# Tuning a nanobody against a bacterial archease domain

The target was a bacterial archease domain-containing protein, with this sequence: MLEEIDHTADAGFKVTADSFEDMILQIAMGMLDLMYDLNDVEKKQTRTLELKAPAADLLLHDFLSELVQITQYDQFLIKEIHFDELDLKHLVATVYGEPLDKRRHKLHSEIKGVTYHMLCAEPRGDKWFGRVIFDL

The starting binder was a nanobody (VHH): QVQLVESGGGLVQPGGSLRLSCAASRSLKGIIYYGWYRQAPGKERESVASHYGPGDTDYADSVKGRFTISRDNAKNTVYLQMNSLKPEDTAVYYCTTQWRGSGGFSWGQGTQVTVSS

Folding the sequences together gives this model.
Amino acid sequence: MLEEIDHTADAGFKVTADSFEDMILQIAMGMLDLMYDLNDVEKKQTRTLELKAPAADLLLHDFLSELVQITQYDQFLIKEIHFDELDLKHLVATVYGEPLDKRRHKLHSEIKGVTYHMLCAEPRGDKWFGRVIFDL
Amino acid sequence: QVQLVESGGGLVQPGGSLRLSCAASRSLKGIIYYGWYRQAPGKERESVASHYGPGDTDYADSVKGRFTISRDNAKNTVYLQMNSLKPEDTAVYYCTTQWRGSGGFSWGQGTQVTVSS
């Protein structure tokens, strides 16, 4: 269950999920929902990305940072994410969405960055725990 | 390409100390993240210590108060001071870094730490 972490100047999420994939997806979709209204985005185009990281928490961090780059700076709003390949140190993802259209899309908060503060991605029993803090 | 070379591992008795070094092939100017991870046989690689800004240093609960991350800009080196070592600290230790604008993480081959009980 995805939970928001509420700090005075920061935002974030923590989640305990059934799998590593589900943990990443819940955090990623929660982050996108902070940035814009997902309901207004249509799946008209795709983009692919590939990332490697030395550990699962750093993979999570870099993935979210890349999503911020794609959405906020490249102005391609994401509706849906599919992992073509995913393990603890590597991912290949296809993101579905469309370029920002200021007439149809409703923007919310900007994210200045994905921090390393309290960053966590680890197994806990038969589940996966994830936690990330954003700089708004 | 940045290269990282870990050193300072070895065999040590419980309660002992080691200082791990991570020499970078470039200046640490512009570094935005550096940290240490470890991997014991049969376990996933886990975070030990990380630094990502002034006053922004995190430690795994299992090492708090015993381990200290630091750096020496003149030597382009990141350190992990490990005190009060326990058999549970036995692992290969990896240094990892990220510079502003690099698009990813650099890391080395690791250095073995063995704490024999």

Residues are numbered sequentially along each chain, not by an antibody scheme. The target site included helical D57 and L58, strand residues E122 and R131, and loop residues P54, A55, L88, K89 and T115 through M118. The nanobody met it with all three CDR loops and several framework residues. Every structure and binding outcome here was computed, not measured. Each trial made substitutions in the template, meaning the best binder so far, and was compared with it.

## Trial 1: D58Y

The binder's D58, in CDR2, hydrogen-bonded to the backbone of target M118. The binder with D58Y was predicted to underperform the template. No reliable pose emerged, so the cause was uncertain, but a bulky ring may have been a poor replacement for a compact hydrogen-bond acceptor.

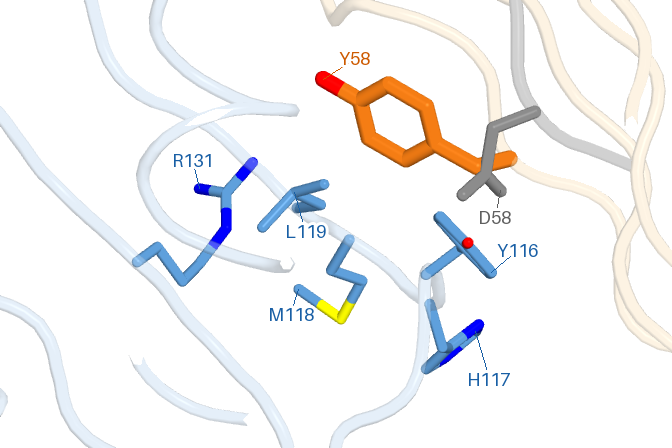
D58Y near target Y116, H117, M118 and R131, with the old side chain gray, the new one orange and target residues blue. In every panel, a dashed line is a polar contact in that particular model; the text follows the consensus of the predictions, so the two can differ.

## Trial 2: Y52F+D58I

Y52, in CDR2, lay against target Y116 and H117 and hydrogen-bonded to H117, including its backbone, while D58 bonded to target M118. In a word, the prediction for Y52F+D58I was worse. The variant could not be placed with confidence. Both substitutions removed hydrogen-bonding groups, and their effects could not be separated.

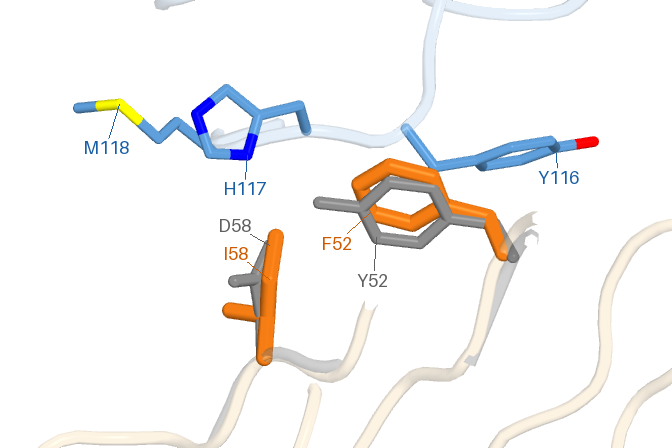
Y52F+D58I laid onto the template's pose, near target Y116, H117 and M118.

## Trial 3: Y52L

Here Y52, with its packing on target Y116 and H117 and its bonds to H117, was changed alone. Y52L was classed as affinity-reducing in the prediction, and its pose was unresolved. Leucine lacks both the flat ring and the hydroxyl, either of which might have mattered beside the target's histidine.

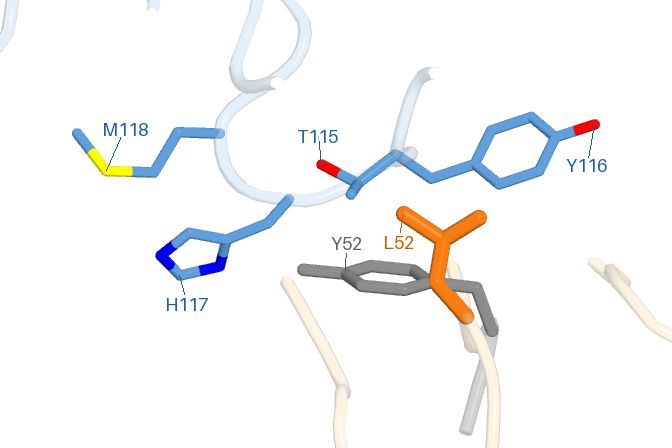
Y52L laid onto the template's pose, near target T115 through M118.

## Trial 4: Y33F

Y33, in CDR1, rested on target L58 and Y116. The binder with Y33F was predicted to outbind the template and was carried forward. Phenylalanine kept both contacts. The tyrosine had made no hydrogen bond to the target, so removing its hydroxyl may have spared the cost of burying a polar group.

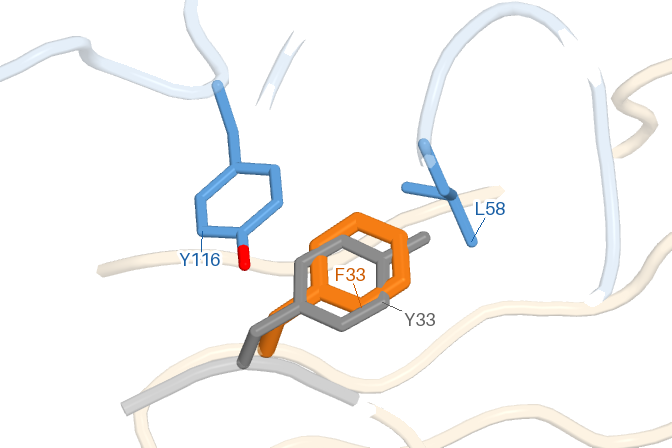
Y33F beside target L58 and Y116.

## Trial 5: Q98E

In this template, Q98 in CDR3 hydrogen-bonded to target Y116. The computed effect of Q98E was roughly neutral, and the template stayed. Glutamate preserved the bond but brought a negative charge close to target D62. Any benefit from a stronger acceptor may have been offset by that repulsion.

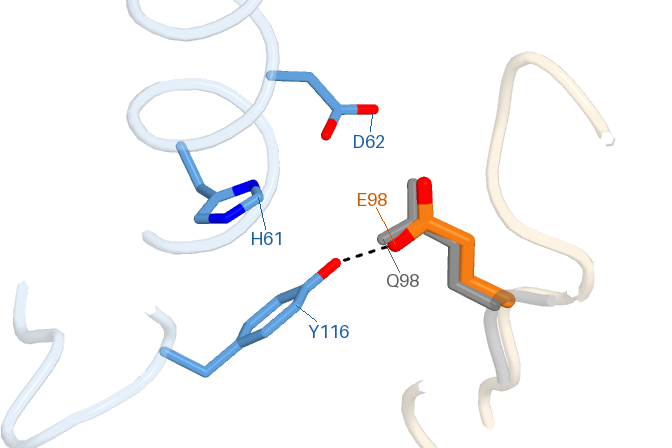
Q98E beside target H61, D62 and Y116.

## Trial 6: F33L

The ring of the binder's F33 sat against target L58 and Y116. F33L was predicted to be strongly affinity-reducing, and it gave no dependable pose. Since tyrosine and phenylalanine had both made these contacts, the position probably needed a broad aromatic face, beyond simple hydrophobicity.

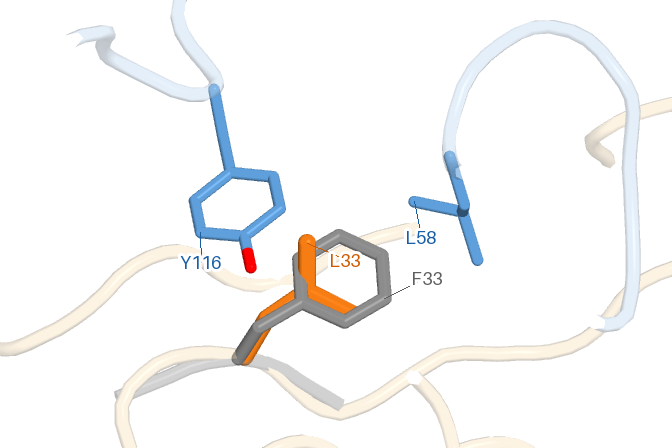
F33L laid onto the template's pose, beside target L58 and Y116.

## Trial 7: Y52K+F105E

Y52 touched target Y116 and H117 and bonded to the latter. F105, in CDR3, covered target P54, L58, D62 and Y116. The binder with Y52K+F105E was predicted to fall far short of the template, and its placement was uncertain. Two packing rings had become charged side chains, with the glutamate potentially near target D62. Either could have been responsible.

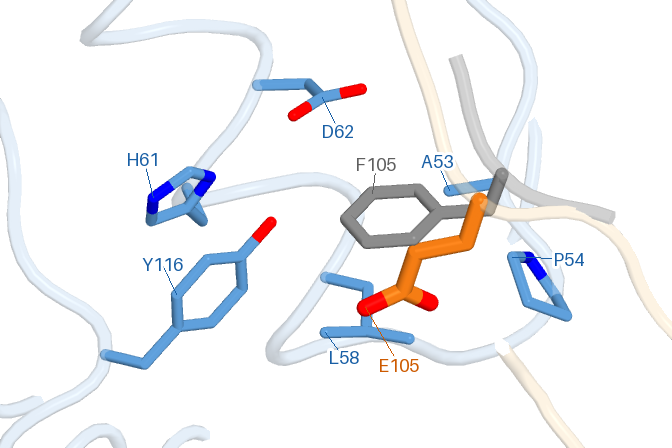
F105E from the double variant, laid onto the template's pose near target P54, L58, D62 and Y116.

## Trial 8: F105L

This time only F105 changed, at the same patch of target P54, L58, D62 and Y116. The predicted verdict on F105L was better, and it became the template.

Leucine touched just L58 and Y116, and the pose shifted. In the binder's framework, E44 gained packing and a salt bridge with target K89. R45 moved away from that like-charged lysine and traded its backbone hydrogen bond with target P54 for packing. The binder's F33 lost contact with target L58. The smaller side chain may have let the nanobody settle where its charges were better matched.

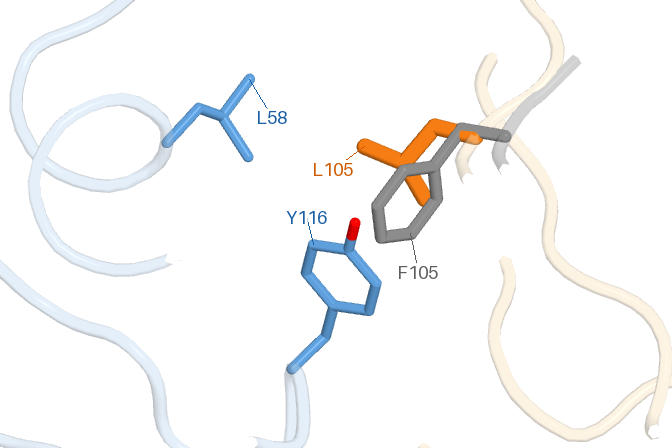
F105L beside target L58 and Y116, with the old binder laid onto the new pose.

## Trial 9: Y52N

In the shifted pose, Y52 packed against target T115 and H117, without its earlier hydrogen bonds. Y52N was classed as sharply affinity-reducing in the prediction, and no convincing pose was found. Asparagine is polar but short. Together with the leucine result, this suggested that the ring's size and shape mattered.

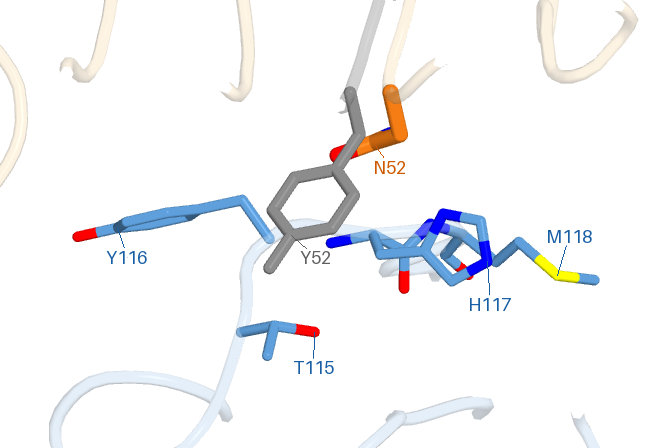
Y52N near target T115 through M118.

## Trial 10: P54E

The binder's own P54, in CDR2, had no persistent contact with the target. The binder with P54E was predicted to outbind the template and replaced it. Glutamate made no steady contact either, so the contacts did not explain the gain. Removing proline may have changed the loop's preferred shape.

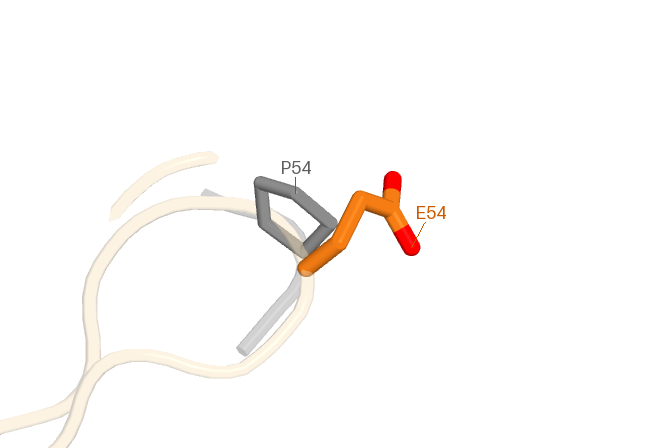
P54E in the binder, with no target residue close enough to draw.

## Trial 11: G30S+D58Y

G30, in CDR1, had no regular target partner, while D58 now formed a salt bridge with target R131. For G30S+D58Y, the prediction came out worse. Serine also found no partner, and tyrosine packed on target M118 and R131. Losing the charge pair was a plausible cause, though this trial could not exclude an effect of G30S.

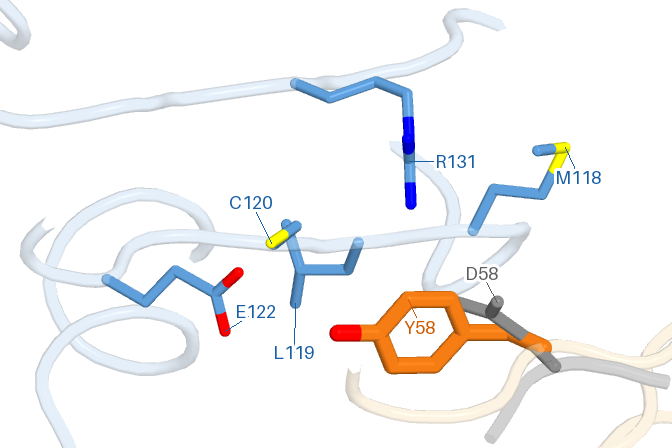
D58Y from the double variant, near target M118, C120, E122 and R131.

## Trial 12: D58Y

D58, paired with target R131, was next changed alone in the same template. D58Y was computed to be affinity-reducing. The tyrosine only grazed R131, apparently too little to compensate for the salt bridge. This substitution was therefore enough to lower the prediction without G30S.

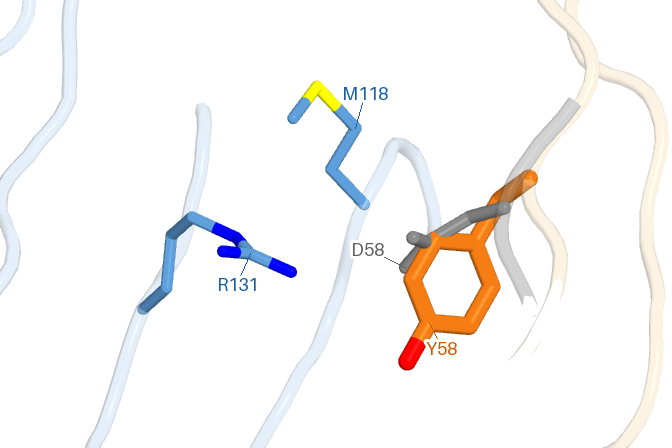
D58Y near target M118 and R131.

## Trial 13: I32L+D56S

I32, in CDR1, made no lasting target contact. D56, in CDR2, packed on target H117 and hydrogen-bonded to it. The binder with I32L+D56S was predicted to outperform the template, and both substitutions were carried forward. Leucine still had no steady partner, while serine kept both interactions with H117. A neutral hydroxyl may cost less to strip of water than a carboxylate, but neither substitution was tested alone, so neither could take the credit.

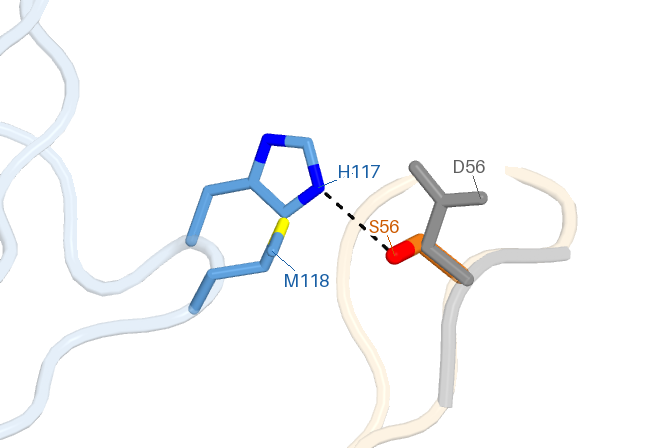
D56S from the double variant, beside target H117 and M118.

## Trial 14: D58Y+W99E

D58 still paired with target R131, and W99 in CDR3 had no consistent target contact. The computed outcome for D58Y+W99E was, in a word, worse. Tyrosine brushed target C120 and R131, and glutamate found no steady partner. The missing salt bridge fitted the earlier pattern, leaving the contribution of W99E unknown.

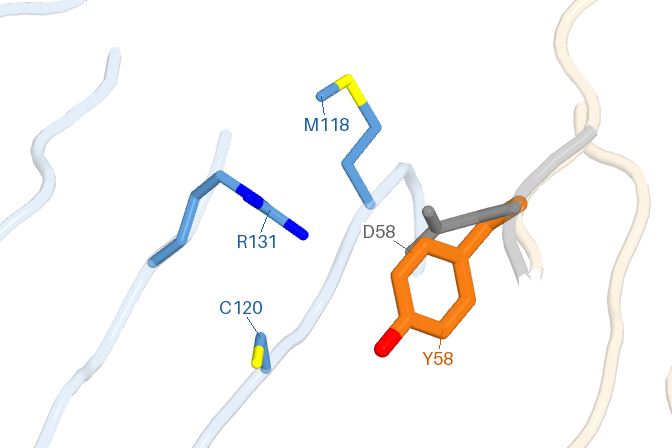
D58Y from the double variant, near target M118, C120 and R131.

## Trial 15: D58Y

The partner of target R131, D58, was then changed alone in this newer template. D58Y was predicted to be affinity-reducing. Tyrosine again made only glancing contact with target C120 and R131. The binder's Y37 also lost its packing on target A55, as did S56 on target H117. The binder's D61 moved away from like-charged target E122, but that relief was apparently insufficient. The salt bridge may have helped to seat the wider interface.

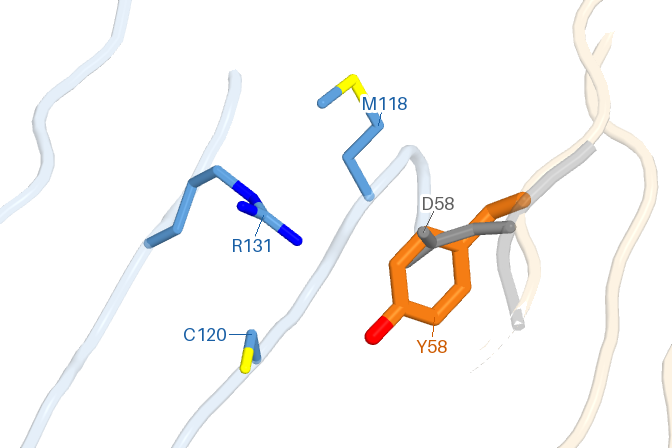
D58Y near target M118, C120 and R131.

## Trial 16: G55D

The binder's G55, in CDR2, did not regularly touch the target. The binder with G55D was predicted to roughly match the template, which was retained. Aspartate made no steady contact either, consistent with a position that could tolerate a charge without gaining from it.

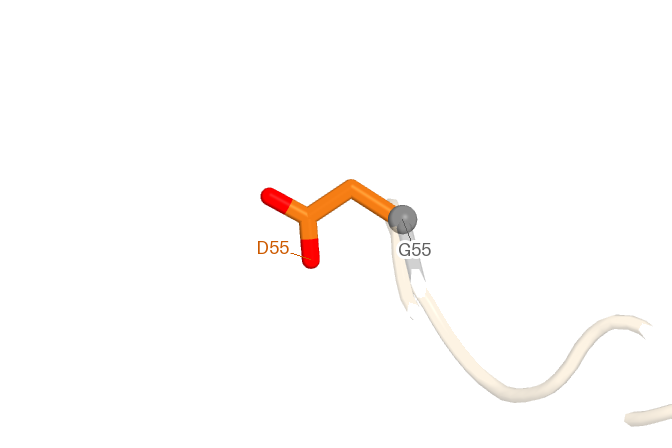
G55D in the binder, with no target residue close enough to draw.

## Trial 17: L105V

L105, in CDR3, nestled against target L58 and Y116. The prediction for L105V was far worse, with no trustworthy pose. Valine is shorter and branches next to the backbone, so it may have failed to reach the patch. Leucine seemed to fit between a ring that was somewhat too large and a side chain that was too short.

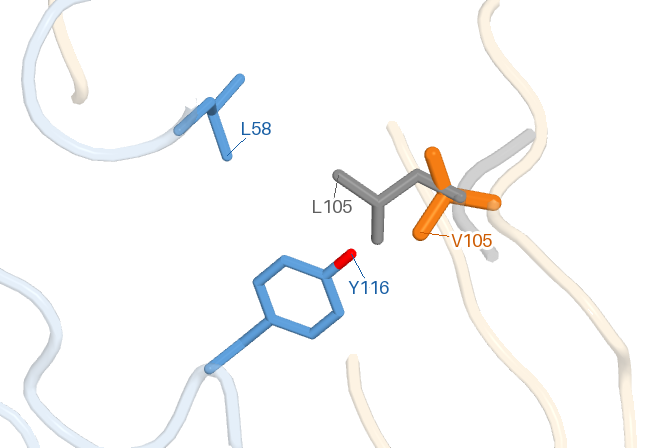
L105V laid onto the template's pose, beside target L58 and Y116.

## What this target wants from a binder

The best design came from trial 13 and carried I32L+Y33F+P54E+D56S+F105L. It was predicted to bind far better than the starting nanobody, although its modelled interface was only moderately confident.

Its sequence was: QVQLVESGGGLVQPGGSLRLSCAASRSLKGILFYGWYRQAPGKERESVASHYGEGSTDYADSVKGRFTISRDNAKNTVYLQMNSLKPEDTAVYYCTTQWRGSGGLSWGQGTQVTVSS

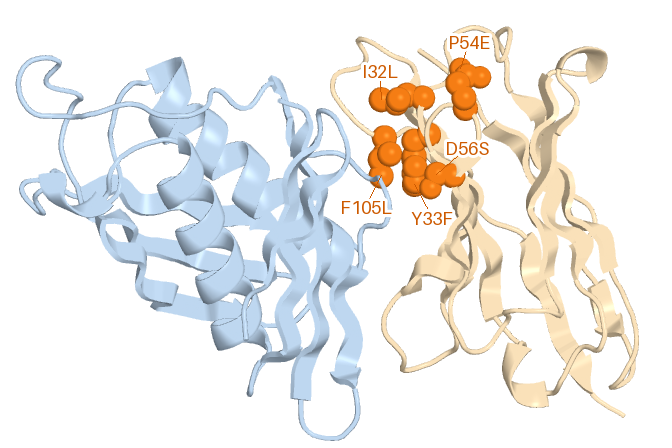
The final complex, with the target pale blue, the binder pale orange and side chains that differ from the start as orange spheres.

The predictions favored closely fitted hydrophobic side chains around target L58 and Y116: phenylalanine at binder position 33 and leucine at 105. The binder's Q98 also packed on Y116. At target T115 and H117, they favored keeping the binder's Y52, while a small polar side chain at binder position 56 supplied a hydrogen bond to H117.

The modelled interface also used two acidic binder residues, D58 opposite target R131 and E44 opposite target K89. Framework residues completed it, with Y37 against target A55, D57 and L58, R45 against target P54, and W107 against target L58. These framework positions, including E44, were never varied, so their preferences remained untested. So did the like-charge pairing of binder D61 with target E122.

The predictions argued against giving up the rings at binder positions 33 and 52, shortening L105 to valine, or trading the charge of D58 for a tyrosine. Overall, they favored side chains sized to the target's nonpolar patch, with acidic partners for its nearby basic residues.